Computed effects of interface mutations in a minibinder against a cupredoxin domain-containing protein

The most distinctive residue of this site was an arginine at the tip of a target loop, directly after a valine-proline-glycine run. Its positive charge stood beside greasy neighbors, so a binder had to offer it acid while offering the loop something nonpolar. The target was a cupredoxin domain-containing protein from unclassified Roseateles; cupredoxins are typically small copper-binding proteins.

Target sequence: MTMMMKRRTVLPLVAGLLAAGLTRAQPAPRVIEITAQRFRFTPRVIPLKAGEHVLLKITALDFPHGFFVPDFDKRVDLVPGRAVEFALTAPGPGKLHFLCDNFCGEGHEGMDGYFEVAKA

Starting 92-residue minibinder: QLPPISYEDTVKFLKSLVDIAENNDDEEEYKKEVKKAVKEFFEKYGIEMPYDEDFVEYMKSIAKELMNGSEEKIKREHNIFKELAEEQRANQ

Predicted complex (target, then binder):
Amino acid sequence: MTMMMKRRTVLPLVAGLLAAGLTRAQPAPRVIEITAQRFRFTPRVIPLKAGEHVLLKITALDFPHGFFVPDFDKRVDLVPGRAVEFALTAPGPGKLHFLCDNFCGEGHEGMDGYFEVAKA
Amino acid sequence: QLPPISYEDTVKFLKSLVDIAENNDDEEEYKKEVKKAVKEFFEKYGIEMPYDEDFVEYMKSIAKELMNGSEEKIKREHNIFKELAEEQRANQ
């Protein structure tokens, strides 16, 4: 009867500093900061390149707002006190519109902007 | 030590906004009743917001949307109120 010893070595090797510099780390997406307040997004026009991966960090300064991209059917709520993250990949060239979809008073209807997407 | 916002209390509050809208034809009285109901609910949960005209109009717009029947609007507003309370407690 053989006794089996099973030793799962942990690993290691995180020490692996891995080859410092021999492998290419995956780059973080470009971070774009946007503020929302009655009745505008700043910046209102945001240049992108087609296919670009970005992480938006969106902060409401004054009021509950929304950030809605109709072409992606994607939205987040914006509540004062913290930045909200919104990841996107730029589509083909053209304008990609966004708007506030949480009523915030009489100027709400014009609270919008767009990404200006250029060729890669 | 403030309590978390219960969904049941949110529903009661939002229904009270609809009742206020249905039972007040005078704009000044309507705004007054909205402010009163909002202050009572927000004070219970420690939410501070400026009660300016835009905020009153925001609350009135919720009532209008709910009169047209939107379960999703109730859930969205509950999330907004919950996040407002959480952020303000975290910053104290």

The arginine was R82 of the target, and the run before it was V79, P80 and G81. Elsewhere the site held a second arginine, R38, a hydrophobic pair, F63 and P64, and a loop carrying N102, F103 and C104. On a neighboring strand, R75 and D77 added one charge of each sign. The starting binder met this surface with a loop around residues 49 to 54 and with two helices, called here helix 3 (from D54) and helix 4 (from R76). Every structure and every change in binding described below was computed by a model; none was measured. Each design was compared with the incumbent, the best design up to that point, and its mutations were kept only if it replaced the incumbent.

The design M49Q changed a binder loop residue whose nonpolar side chain had rested against target P64. Scoring M49Q suggested better binding to the target, and the mutation was carried forward. In the model, Q49 had no steady contact with the target at all. The contacts therefore did not explain the predicted gain; they showed only that the methionine's touch on P64 could be given up.

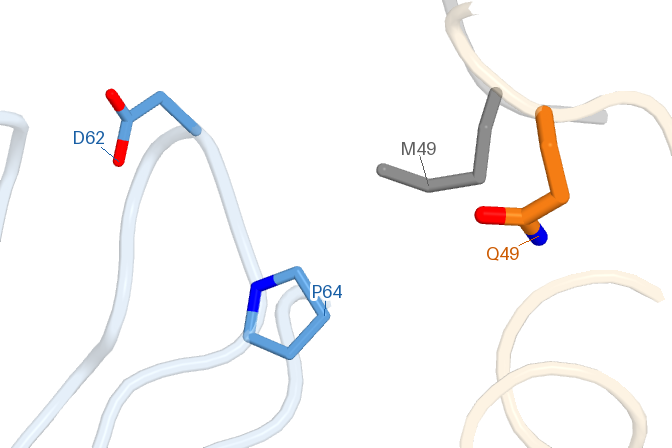
Close-up of M49Q, with the old side chain in gray, the new one in orange and target residues D62 and P64 in blue. Each close-up shows one of several predicted models, with close polar atoms joined by dashes; the text follows the consensus of the predictions, so the two can differ.

The design E83M altered helix 4 of the binder, where E83 had lain against target V79 and R82 and formed a salt bridge with R82. Were the binder to take on E83M, the predicted result would be an improvement in binding, so the mutation joined M49Q in the incumbent. M83 kept contact with V79 and R82 and also reached D77, while binder E86 now paired with R82. A nonpolar side chain probably suited V79 better, and the arginine still had acidic partners in E86 and E87.

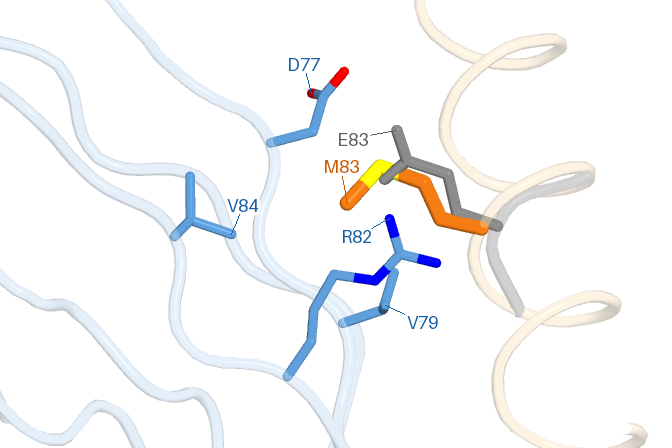
Close-up of E83M, with target residues D77, V79, R82 and V84.

The next design combined P4E, F55Y and A90E. Binder P4, in a loop, and A90, on helix 4, had no steady contact with the target, whereas F55 on helix 3 had packed against F63. Predicted affinity after P4E+F55Y+A90E stood far below that of the incumbent, which was retained. Y55 held F63 and added P64, E90 only grazed R82, and E4 touched nothing. Binder K73 gained a hydrogen bond to N102, but L84 lost P64. The new contacts at position 55 looked favorable, so they did not account for the loss, and the three mutations could not be separated.

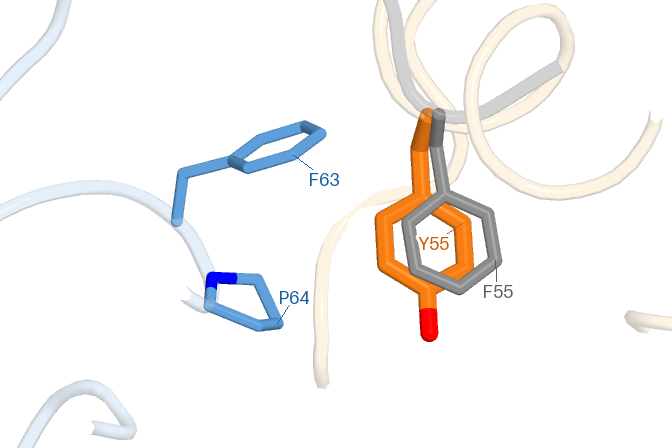
Close-up of F55Y, with target residues F63 and P64.

E57L+E77S+E87D changed three acidic binder residues. E57 on helix 3 had made slight contact with F103, E77 on helix 4 had done the same with N102, and E87, also on helix 4, had packed on G81 and R82 with a salt bridge to R82. When introduced into this binder, the combination was predicted to impair binding to the target, and it was set aside. L57 packed more fully on F103 and S77 lost its contact. D87 kept the salt bridge but no longer touched G81, perhaps because aspartate is shorter than glutamate. L84 again lost P64, and K73 again bonded to N102. No single mutation could be blamed.

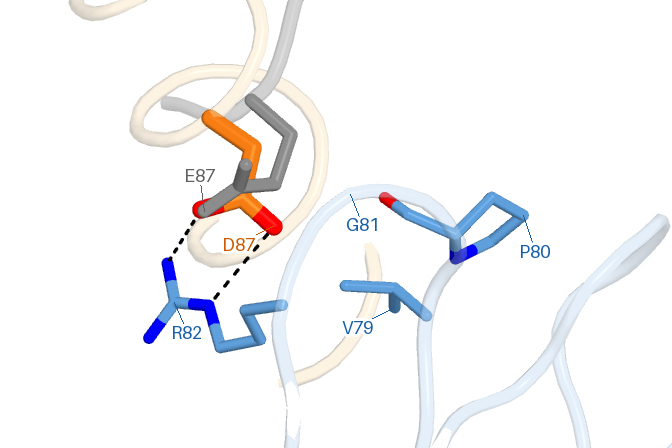
Close-up of E87D, with target residues V79, P80, G81 and R82.

E86L was tested alone. In the incumbent, E86 on helix 4 of the binder had formed a salt bridge with target R82. Scoring E86L suggested poorer binding to the target, and E86 was retained. L86 found no steady contact, and M83 also let go of R82. The likely reason was charge: leucine could not pair with the arginine, and E87 alone did not make up the difference.

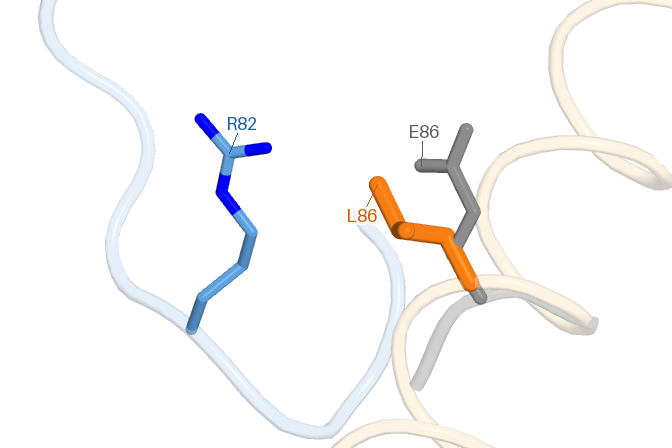
Close-up of E86L, with target residue R82.

V38A shortened a side chain on helix 2 of the binder that had no steady contact with the target. Were the binder to take on V38A, the predicted result would be essentially no change in binding, and the incumbent stood. The binder nevertheless shifted on the target. D52 lost its salt bridge with R38, and D54 lost its packing on R38 and F63, while E57 gained R38, S61 gained C104 and K64 gained F103. The gains and losses may have offset one another.

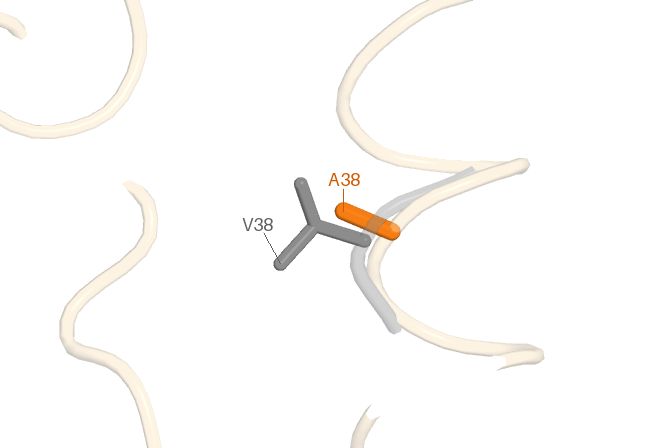
Close-up of V38A, with the old binder laid onto the new pose; no target residue is close enough to be drawn.

D54E+Y58H+L84M touched both binding helices. D54 had packed on R38, F63 and G105 and paired with R38; Y58 had packed on F63, P64 and N102; L84 had covered P64 and V79. Predicted affinity after the three mutations stood far below that of the incumbent, and none was kept. E54 still paired with R38 but lost F63 and G105. H58 kept F63 and formed a hydrogen bond to the backbone of F103, and M84 kept only V79. The shared loss of packing around F63 and P64 was a plausible cause, though the combination hid each mutation's share.

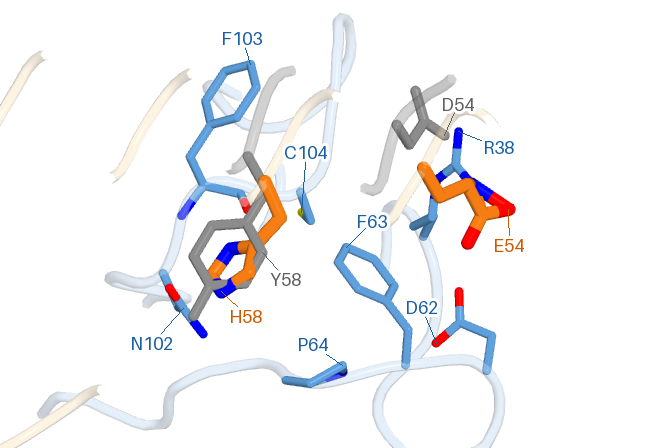
Close-up of D54E and Y58H, with target residues R38, D62, F63, P64, N102, F103 and C104.

Y58V+S61F+E87L put nonpolar side chains at three binder positions. Y58 had lain against F63, P64 and N102, S61 against F103, and E87 against G81 and R82, with its salt bridge to R82. When introduced into this binder, the three were predicted to impair binding to the target severely, and they were dropped. V58 packed on F63, F103 and C104, F61 stayed on F103, and L87 kept only G81. Losing the negative charge opposite R82 probably contributed, but the effects of the other two changes remained mixed with it.

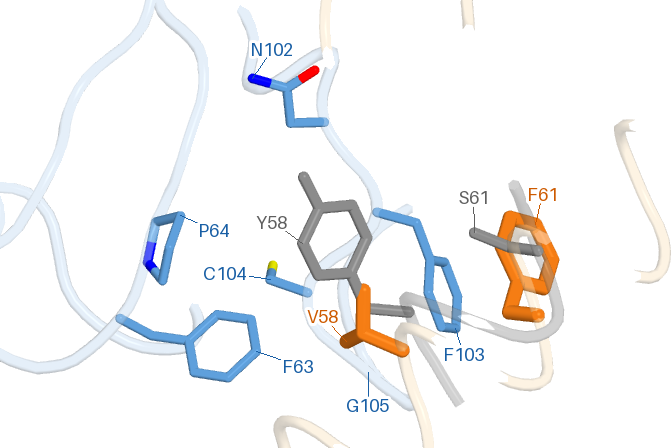
Close-up of Y58V and S61F, with target residues F63, P64, N102, F103, C104 and G105.

D54Q+R76W+M83F again spanned helices 3 and 4. D54 had packed on R38, F63 and G105 and paired with R38. R76 had lain against R75 despite their like charges, and M83 had covered D77, V79 and R82. Scoring the combination suggested much poorer binding to the target, and the incumbent was retained. The model placed this variant too uncertainly for its new contacts to be read. Glutamine's lack of charge would have cost the pairing with R38, but that was only one possible factor among three mutations.

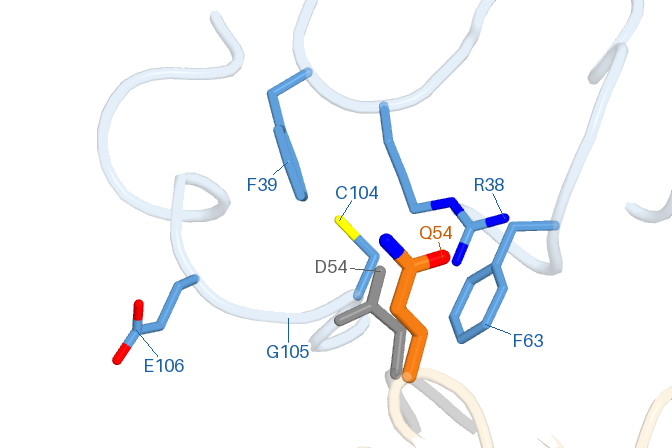
Close-up of D54Q, with the variant laid onto the earlier design's pose and target residues R38, F39, F63, C104, G105 and E106.

L84M, seen earlier in a combination, was then tested alone. L84 on helix 4 of the binder had packed on P64 and V79. Were the binder to take on L84M, the predicted result would be about the same binding, so leucine stayed. M84 kept V79 and lost P64. Both side chains are nonpolar and similar in size, which may be why the exchange mattered little. It also made L84M an unlikely main cause of the large loss seen with D54E and Y58H.

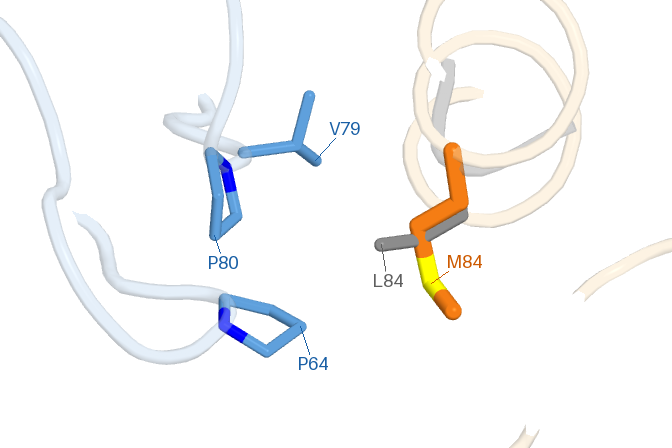
Close-up of L84M, with target residues P64, V79 and P80.

I5P+I62V+G69K changed binder residues with no steady contact with the target: I5 and G69 in loops, I62 on helix 3. Predicted affinity after these mutations stood far below that of the incumbent, which did not change. The new residues made no steady contact either. Nearby, F55 gained P64 and Y58 exchanged P64 for F103, while L84 lost P64. These small rearrangements did not explain so large a loss. An effect on the binder's own fold was possible, since proline restricts the backbone, but it was not shown.

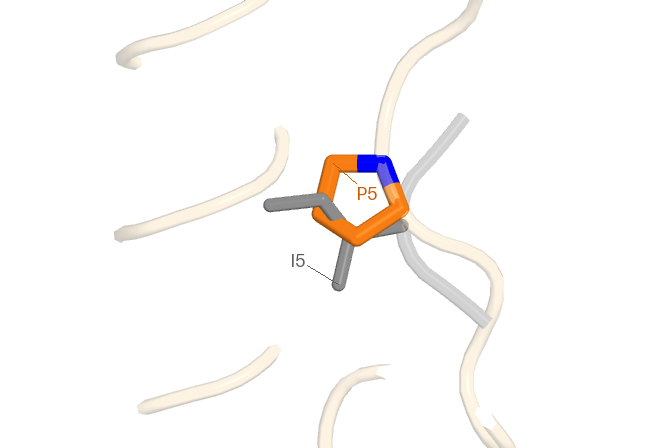
Close-up of I5P; no target residue is close enough to be drawn.

E57Q+S61D+E87Q altered charge at three binder positions. E57 had touched F103 lightly, S61 had packed on it, and E87 had packed on G81 and R82 while pairing with R82. When introduced into this binder, the combination was predicted to impair binding to the target by a large margin, and it was rejected. Q57 and D61 kept their contacts with F103. Q87 still packed on G81 and R82 and bonded to the backbone of G81, but a neutral side chain could not form the salt bridge, a likely part of the loss. D52 also lost its pairing with R38, and the separate contributions stayed unresolved.

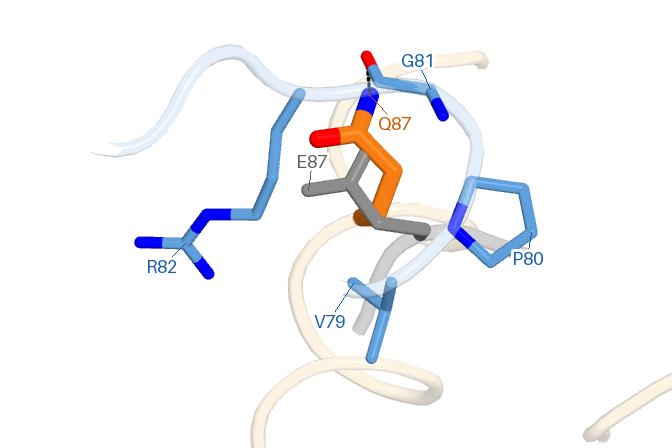
Close-up of E87Q, with target residues V79, P80, G81 and R82.

D54E+Y58E+M83Y revisited three binder contact positions. D54 had paired with R38 and packed on R38, F63 and G105, Y58 had packed on F63, P64 and N102, and M83 had packed on D77, V79 and R82. Scoring this combination suggested far poorer binding to the target, and the incumbent was kept. The variant's placement was too uncertain to give reliable new contacts. Putting a charged glutamate where an aromatic ring had met F63 was a probable liability, though not one the combination isolated.

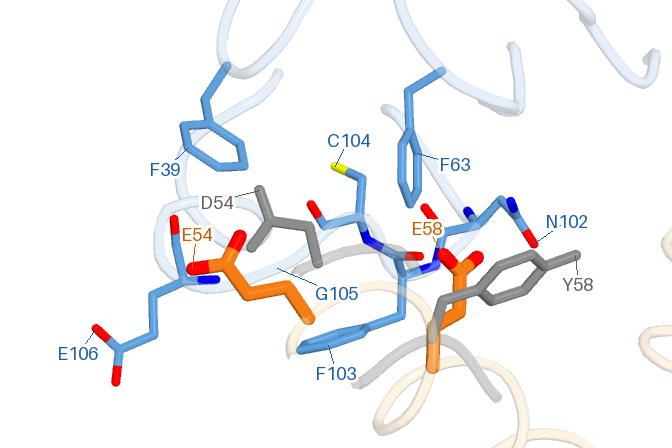
Close-up of D54E and Y58E, with the variant laid onto the earlier design's pose and target residues F39, F63, N102, F103, C104, G105 and E106.

E87K was a single mutation on helix 4 of the binder, replacing the glutamate that had packed on G81 and R82 and formed a salt bridge with R82. Were the binder to take on E87K, the predicted result would be a large loss of binding, and glutamate was retained. The model no longer placed the complex with confidence, so K87 had no dependable contacts to describe. The likely reason was charge reversal, with lysine repelling the arginine that glutamate had attracted.

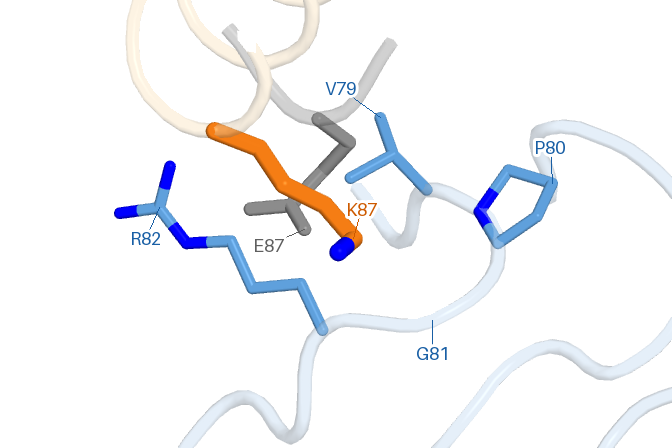
Close-up of E87K, with target residues V79, P80, G81 and R82.

Y51M+F55Y+A90E brought back two mutations tried earlier alongside P4E. In the binder, Y51 in the loop and A90 on helix 4 had no steady contact with the target, and F55 had packed on F63. Predicted affinity after the three mutations stood above that of the incumbent, and all three were carried forward. Y55 covered both F63 and P64, E90 brushed R82, and M51 made no steady contact. Y58 and L84 lost P64, and M83 lost R82. Tyrosine kept an aromatic ring against F63, which may have helped, but the credit belonged to the combination. Whether P4E had spoiled the earlier design or Y51M rescued this one could not be told.

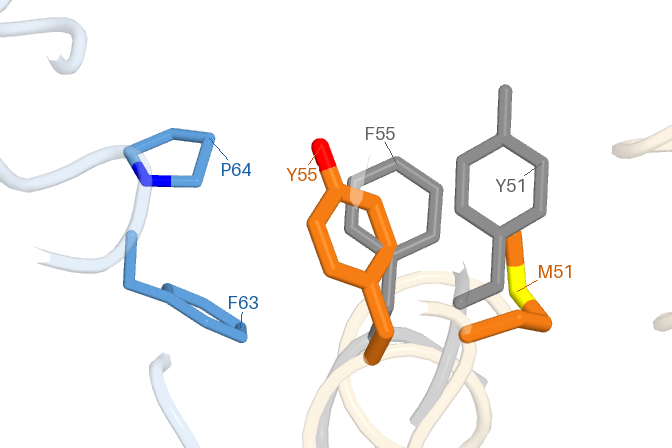
Close-up of F55Y and Y51M, with target residues F63 and P64.

M83Y was tested alone in the updated incumbent, where M83 on helix 4 of the binder had packed on D77 and V79. When introduced into this binder, M83Y was predicted to impair binding to the target severely, and methionine stayed. Y83 packed on V79 and R82 but lost D77, and neighboring N79 lost its hydrogen bond to D77. The bulkier aromatic side chain probably fitted less well here than the methionine.

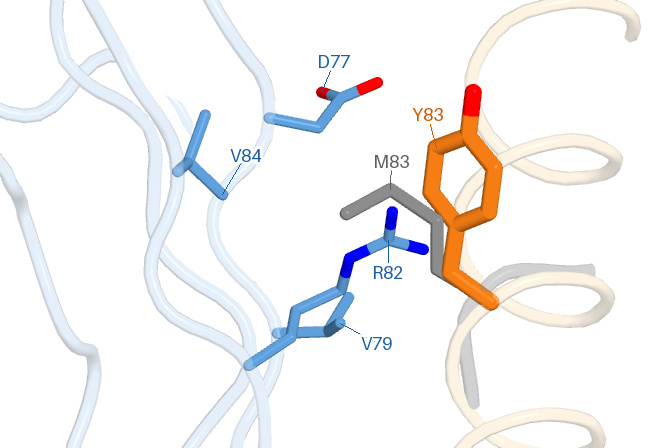
Close-up of M83Y, with target residues D77, V79, R82 and V84.

The overall best design was therefore the starting binder with M49Q, Y51M, F55Y, E83M and A90E. Its predicted binding was far better than the start's, and the model placed its interface with confidence.

Best design: QLPPISYEDTVKFLKSLVDIAENNDDEEEYKKEVKKAVKEFFEKYGIEQPMDEDYVEYMKSIAKELMNGSEEKIKREHNIFKMLAEEQRENQ

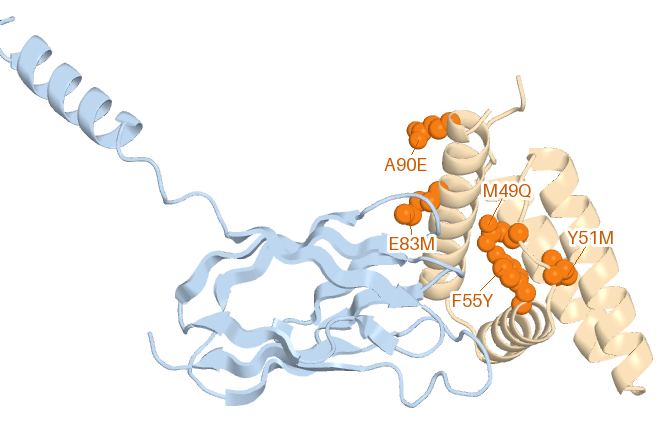
The whole final complex, with the target in pale blue, the binder in pale orange and the side chains that differ from the start shown as orange spheres.

Taken together, the predictions favored a binder that set acids against the target's arginines and nonpolar or aromatic side chains against its hydrophobic surface. Opposite R82, they favored glutamate at both 86 and 87. E86L and E87K each lowered predicted binding alone, and aspartate, leucine and glutamine at 87 appeared only in losing combinations. Opposite V79 and D77, position 83 favored a flexible nonpolar methionine over glutamate or tyrosine; phenylalanine was tried only in a losing combination. Position 84 accepted leucine or methionine about equally.

Around F63 and P64, an aromatic residue at 55 was compatible with the best design, although the preference for tyrosine over phenylalanine was never isolated. Keeping Y58 was the cautious choice, since valine, histidine and glutamate all appeared in designs with large predicted losses. The same applied to D54, which paired with R38: glutamate and glutamine there fared poorly, but always in company. S61, beside F103, likewise had no successful replacement among the combinations tried. The clearest things to avoid were positive charge at 87, loss of the acid at 86 and a bulky aromatic at 83. Residues away from the interface also deserved care, because one set of mutations without any steady target contact still carried a large predicted cost.